Mutations in a minibinder against a DUF1902 protein

The target is a DUF1902 domain-containing protein from Methylococcaceae.

Target sequence: MNYPMTLDEKNKITVMLMQALQGAISANFRMVAISLENPIWKLQFVLAEENAIDREEIEDIITEFDALLGRFVKYDVETLISNDKILATEPTTRIVFLRRED

Starting binder sequence: MSEEEKMEEDAEKLKKILEEKRGAKDVKYEIFKNKNGKLRVKITYITPQGNLVRILKSQESVEYELAKQ

Modelled complex:
């Protein structure tokens, strides 16, 4: 039985998101992740505090990600403002950035 | 019914689901068109733990979420 998306395709998309993050991550970013579930993908951001500059950076990340993808893809963007401990994520979620918490 | 009116109805249903099933507080949404002329919704709410969530969804994503309920 064939999956809708191969592992290689998922890995390439994950790397594209990693590339889109270059230069955009501030100290306020706690986590960035992507879920590649059909039919709608989800980009997840966790920030320590609400910040207008970081909201603009997220928009820039999304713009670069779209450019790297090079094709029309639908995905949601979810931003959580939280200082709660980041625990387990869903098995289909790929963490591309995780801030070291002290 | 226009697409804007449909999206408004769907966003209102989604707001109630967030309030009733996830305990979301202060749920607000704004419907807008992106650069490509496609309808989107921005949703913000406070979780039961007091955390702020901001979600950007396409019209298709709203429909999918409602169908799962």
């Amino acid at each position: 039985m064939n999956y809708p998306m191969t592992l290689d395709e998922k890995n390439k998309i994950t790397v594209m998101l990693m590339q889109a993050l270059q230069g955009a991550i501030s100290a306020n970013f706690r986590m960035v992740a992507i879920s590649l579930e059909n039919p709608i993908w989800k980009l997840q951001f966790v920030l320590a505090e609400e910040n207008a500059i970081d909201r603009e950076e997220i928009e820039d990340i999304i713009t670069e990600f779209d450019a790297l993808l090079g094709r029309f893809v639908k995905y949601d963007v979810e931003t959580l403002i939280s200082n709660d401990k980041i625990l387990a994520t869903e098995p289909t979620t790929r963490i591309v950035f995780l801030r070291r918490e002290d | 019914m226009s697409e804007e009116e449909k999206m408004e109805e769907d966003a209102e249903k989604l707001k109630k689901i967030l309030e009733e099933k996830r305990g979301a507080k202060d749920v607000k949404y704004e419907i807008f068109k992106n650069k490509n002329g496609k309808l989107r919704v921005k949703i913000t709410y406070i979780t039961p733990q007091g955390n702020l969530v901001r979600i950007l969804k396409s019209q298709e994503s709203v429909e999918y979420e409602l169908a799962k309920q």

Every structure and outcome here is computed rather than measured, with each effect judged by comparing predicted interfaces.

1. Q: The binder's Ser58, in a loop, only grazes the target's Lys74 and Asp76. Is proline in place of Ser58 likely to strengthen binding? A: No, it is predicted to weaken it greatly, so the starting design remains the running best. No reliable complex emerges. Proline restricts the backbone and may distort the loop just after the binder's third strand.

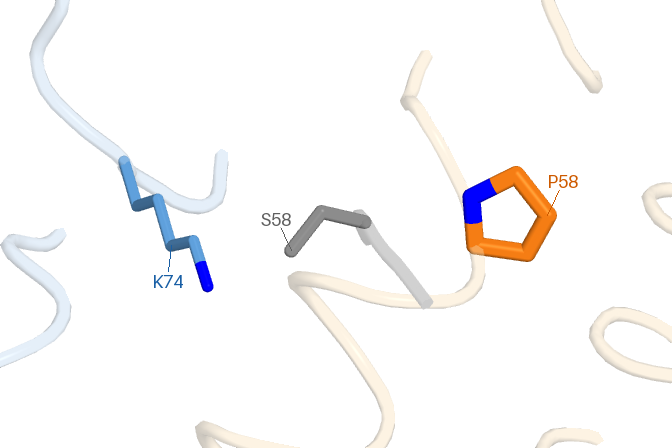
Proline in place of Ser58, with the old side chain gray, the new one orange and target Lys74 blue. Throughout, dashed lines are the polar contacts of just the one model drawn; the text goes by what most predictions agree on, which may be fewer bonds.

2. Q: Arg54, on the binder's third strand, makes a backbone hydrogen bond with target Thr79 and rests against target Arg55 despite their like charges. How does methionine in place of Arg54 look for binding? A: Poor; predicted binding deteriorates sharply. The binder cannot be placed with confidence, suggesting that arginine supplies something that outweighs the repulsion.

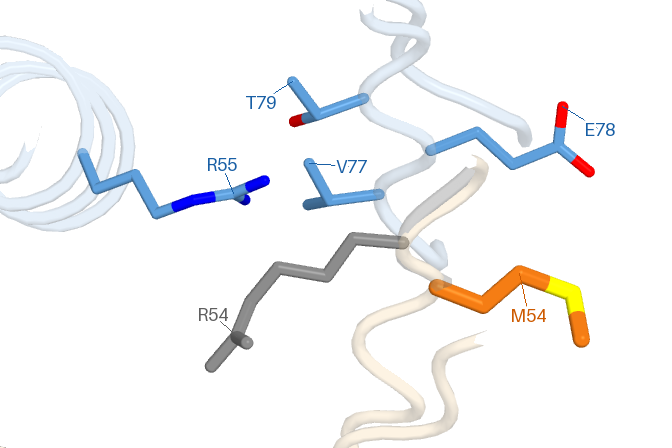
Methionine in place of Arg54, with target Arg55, Val77, Glu78 and Thr79.

3. Q: Leu52, on the same binder strand, pairs its backbone with target Ile81 and packs against it. Does arginine in place of Leu52 reduce the binder's hold? A: Yes, the modelled hold is reduced. No dependable arrangement is found, and a charged side chain may be a poor neighbour for the nonpolar isoleucine.

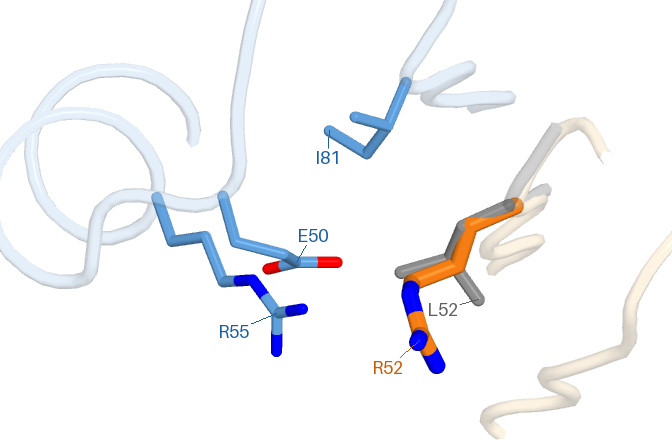
Arginine in place of Leu52, with target Glu50, Arg55 and Ile81.

4. Q: The binder's Leu52 still lies against target Ile81. How does tyrosine in place of Leu52 rate as a modification? A: Harmful to predicted binding. The binder shifts, and the ring meets target Glu78 and Leu80. Binder Asn51 leaves target Ser82 and Asp84 for Ile81, while binder Val53 pairs with target Thr79. The larger ring may fit the original site less well.

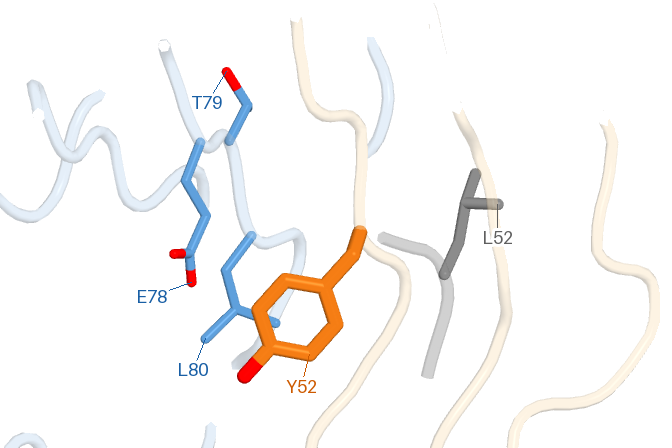
Tyrosine in place of Leu52, with the old binder overlaid on the new pose and target Glu78, Thr79 and Leu80 drawn.

5. Q: Leu56, on the binder's third strand, shares a backbone hydrogen bond with target Val77. Will the target be bound less tightly with isoleucine in place of Leu56? A: No, it is predicted to be bound much more tightly, and this becomes the running best. The backbone bond stays, and binder Ile55 now packs against target Glu78. Isoleucine branches close to the backbone and favours strands, so it may steady the pairing.

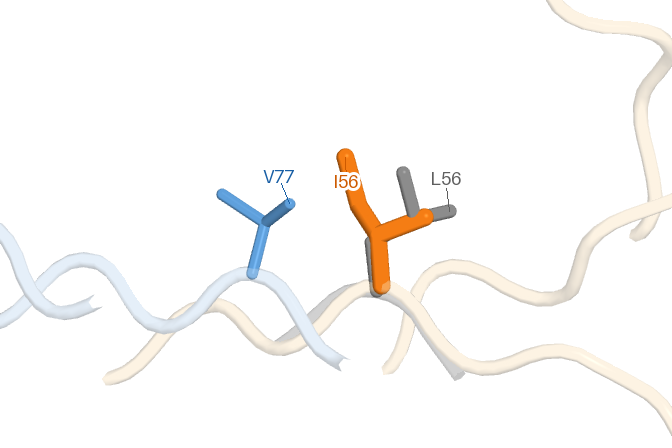
Isoleucine in place of Leu56, with target Val77.

6. Q: Lys42, on the binder's second strand, has no lasting contact with the target. What verdict would you give glutamate in place of Lys42? A: Unfavourable; computed binding falls steeply. The binder's placement becomes uncertain. Contacts do not explain this, though the charge reversal might disturb the binder's own fold.

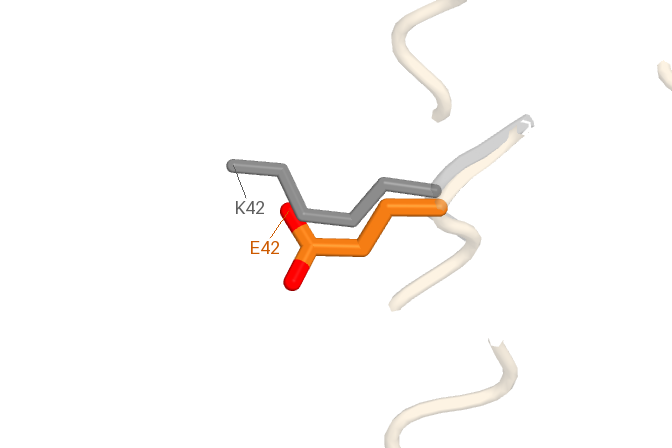
Glutamate in place of Lys42, overlaid on the earlier pose, with no target residue near enough to draw.

7. Q: Lys57, on the binder's third strand, lies against target Asp76 and forms a salt bridge with it. Its strand neighbour Ile55 leans on target Glu78. Is tyrosine in place of Ile55 likely to strengthen binding? A: No, it is expected to weaken it greatly. Tyrosine keeps the packing and adds a hydrogen bond to Glu78, and binder Asn51 reaches target Leu80. These gains leave the loss unexplained; perhaps the strand needs the branched isoleucine.

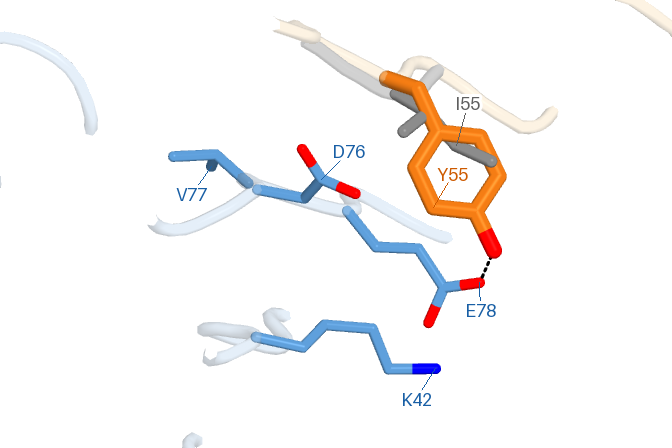
Tyrosine in place of Ile55, with the target's Lys42, Asp76, Val77 and Glu78.

8. Q: In the running best, binder Arg54 forms a salt bridge with target Glu50, besides touching target Arg55 and Thr79. How does lysine in place of Arg54 look? A: Poor; modelled binding deteriorates badly. The backbone bond and the nearby like charge remain, but the bridge and the packing disappear. Positive charge alone seems unable to replace arginine's long reach and flat tip.

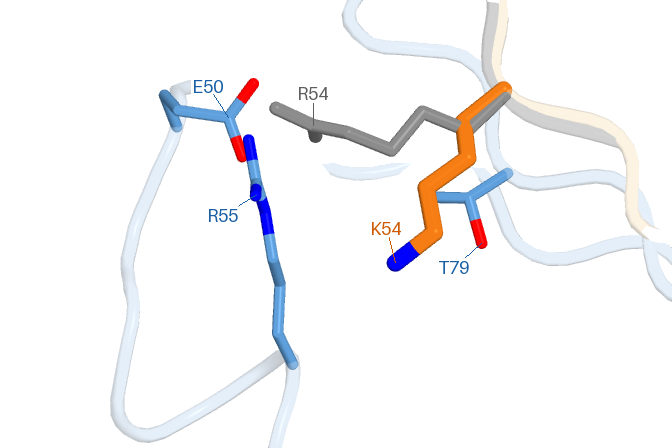
Lysine in place of Arg54, with target Glu50, Arg55 and Thr79.

9. Q: The binder's Lys57 makes its salt bridge from the third strand to target Asp76. Does glutamate in place of Lys57 reduce the hold? A: Yes, the predicted hold is greatly reduced. No trustworthy complex results, probably because an attractive pair becomes two repelling negative charges.

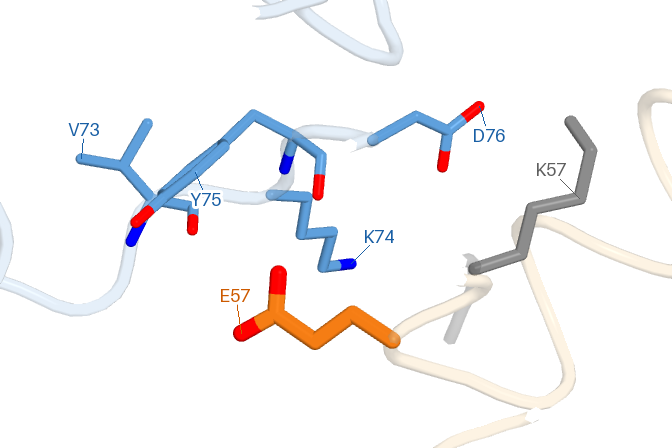
Glutamate in place of Lys57, overlaid on the earlier pose, with target Val73, Lys74, Tyr75 and Asp76.

10. Q: Glu60, on the binder's second helix, sits against target Lys74 in a salt bridge. How would you rate lysine in place of Glu60? A: Very harmful to computed binding. The new lysine still touches Lys74, but the bridge is gone, which suggests that the opposite charge is what matters.

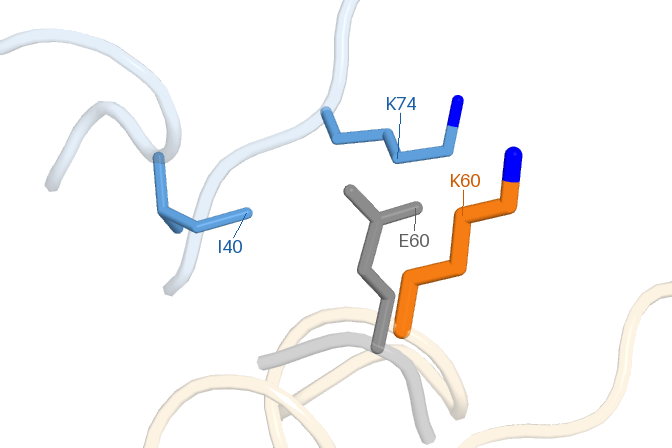
Lysine in place of Glu60, with target Ile40 and Lys74.

11. Q: Binder Arg54 bridges to target Glu50, rests on target Arg55 and pairs with target Thr79. Will the target be bound less tightly with leucine in place of Arg54? A: Yes, less tightly in the prediction. Only the backbone bond survives. Relief from the like charge apparently fails to repay the lost side-chain contacts.

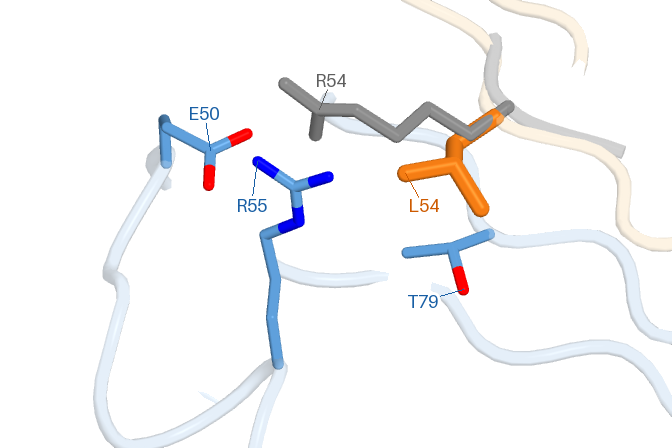
Leucine in place of Arg54, with target Glu50, Arg55 and Thr79.

12. Q: Ser61, on the binder's second helix, touches target Ile40 and hydrogen-bonds to target Asp76. What is your verdict on aspartate in place of Ser61? A: Unfavourable; predicted binding drops a long way. The binder finds no convincing position. Aspartate probably cannot donate serine's hydrogen bond and repels Asp76 instead.

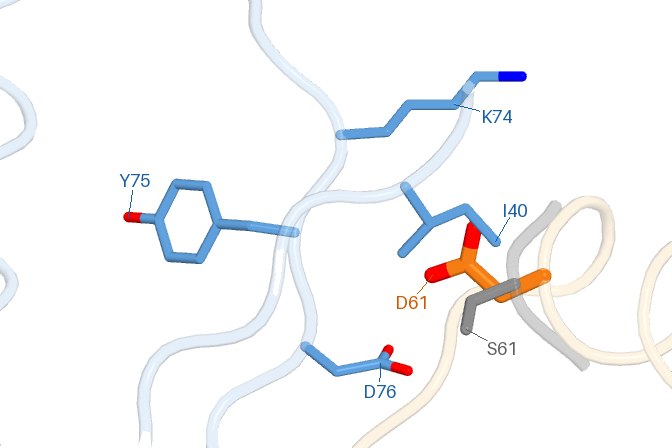
Aspartate in place of Ser61, with target Ile40, Lys74, Tyr75 and Asp76.

13. Q: Binder Leu52 still pairs with and lies against target Ile81. Now that the binder carries Ile56, is arginine in place of Leu52 likely to strengthen binding? A: No, it is predicted to weaken it severely. Arg52 keeps the Ile81 contacts and forms a salt bridge with target Glu50, while binder Arg54 loses its own. The arginines appear to compete for one partner.

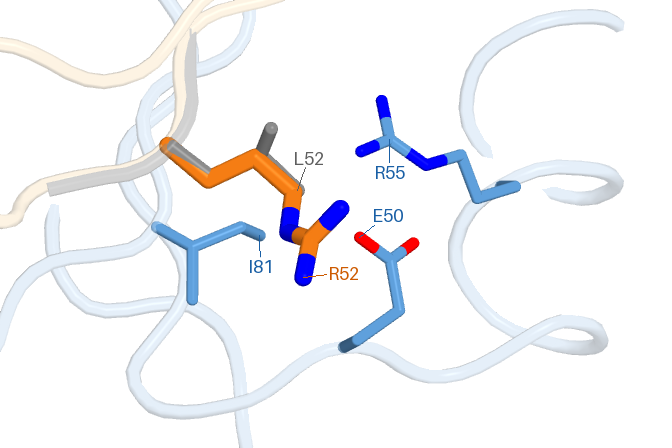
Arginine in place of Leu52, with target Glu50, Arg55 and Ile81.

14. Q: With binder Leu52 against target Ile81 in that same running best, how does tyrosine in place of Leu52 look? A: Poor; expected binding deteriorates. This time the Ile81 contacts persist, and binder Lys35 gains a hydrogen bond to target Thr63, so the contacts offer no clear reason for the decline.

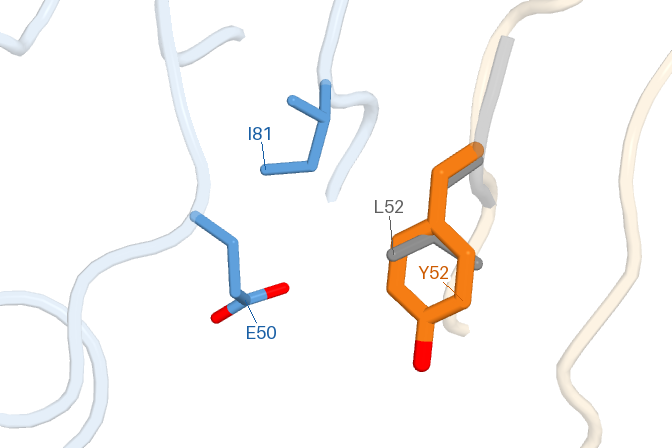
Tyrosine in place of Leu52, with target Glu50 and Ile81.

15. Q: Binder Glu60 holds its salt bridge with target Lys74. Does tyrosine in place of Glu60 loosen the binder's grip? A: Yes, the modelled grip is much looser. The ring lies against target Met1, Ile40 and Lys74, but broader packing seems a poor exchange for the charge pair.

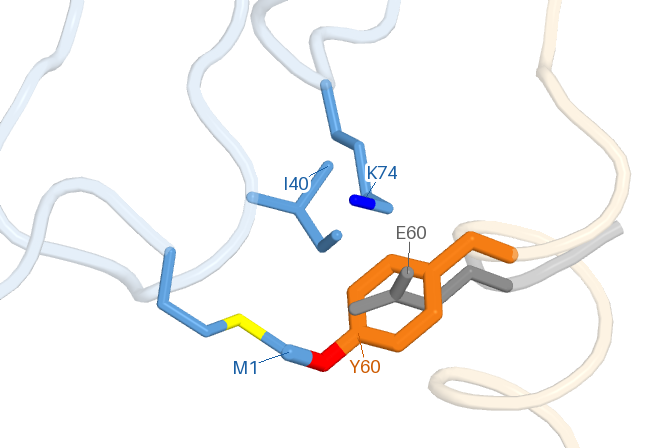
Tyrosine in place of Glu60, with target Met1, Ile40 and Lys74.

16. Q: Lys38, on the binder's second strand, makes no consistent target contact. How does glutamate in place of Lys38 rate? A: Beneficial to predicted binding, and it joins Ile56 in the running best. Glu38 only brushes target Phe72, which hardly explains the gain. A more suitable local charge is one possibility.

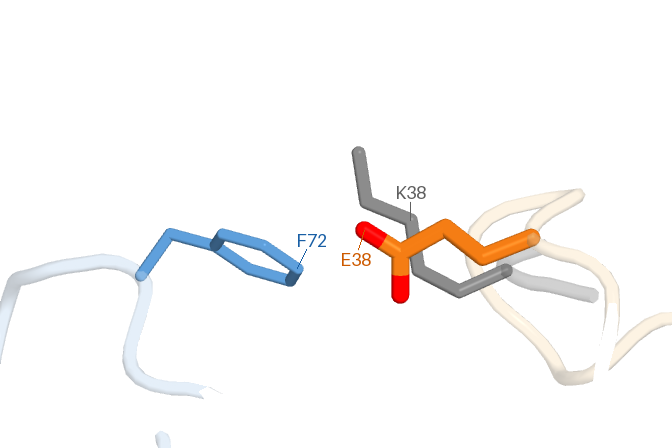
Glutamate in place of Lys38, with target Phe72.

17. Q: Binder Glu38 lies just within reach of target Phe72. Will the target be bound less tightly with arginine in place of Glu38? A: Yes, less tightly as computed, so Glu38 stays. Arginine makes fuller contact with Phe72, yet both positive residues trail glutamate here, hinting that charge counts for more than packing.

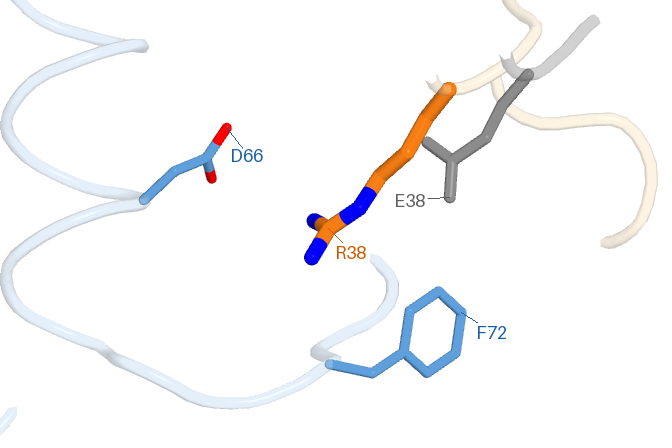
Arginine in place of Glu38, with target Asp66 and Phe72.

18. Q: Binder Arg54 bridges to target Glu50, sits near target Arg55 and pairs with target Thr79. With Glu38 in the binder, what verdict would you give lysine in place of Arg54? A: Unfavourable; predicted binding goes far down. Lysine keeps these contacts and packs against Arg55, but the binder shifts. Arginine's shape may therefore matter beyond the salt bridge itself.

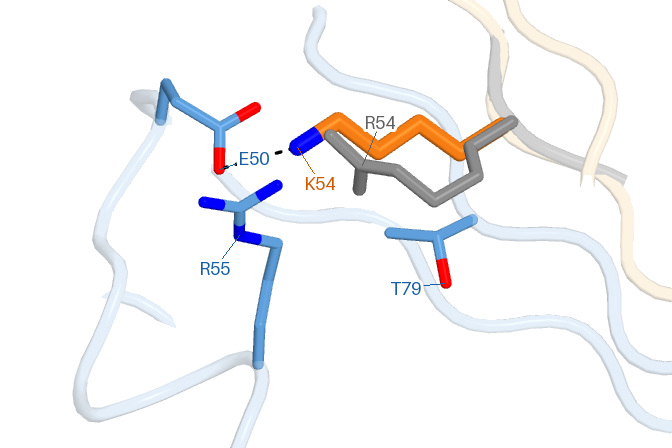
Lysine in place of Arg54, with target Glu50, Arg55 and Thr79.

The overall best design carries isoleucine in place of Leu56 and glutamate in place of Lys38. It is predicted to bind far better than the start, with a confidently modelled interface.

Final binder sequence: MSEEEKMEEDAEKLKKILEEKRGAKDVKYEIFKNKNGELRVKITYITPQGNLVRIIKSQESVEYELAKQ

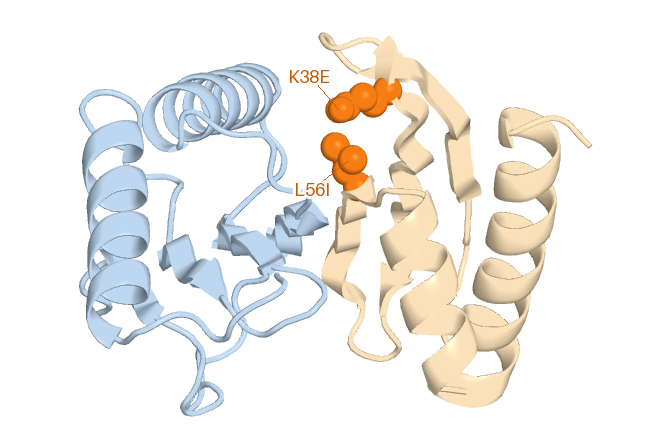
The whole final complex, with the target pale blue, the binder pale orange and the mutated Glu38 and Ile56 side chains as orange spheres.

The predictions favour a binder whose third strand pairs with the target's, joining binder Leu52, Arg54 and Ile56 to the backbone of target Ile81, Thr79 and Val77. Along that binder strand they prefer leucine at 52, arginine specifically at 54, isoleucine at 55 and 56, and a positive Lys57 facing target Asp76. On the binder's second helix they favour a negative Glu60 for target Lys74 and a small hydrogen-bond donor, Ser61, for target Asp76. At the fringe, binder position 38 does best with glutamate. Binder Asn51 also bonds to target Ser82 and Asp84, and binder Tyr64 rests on target Pro39, though neither is tested by mutation.

In the binder, the predictions argue against proline at 58, aspartate at 61, tyrosine at 52, 55 or 60, charge reversal at 42, 57 or 60, and a second arginine competing for target Glu50. Extra contacts alone are no sign of better predicted binding.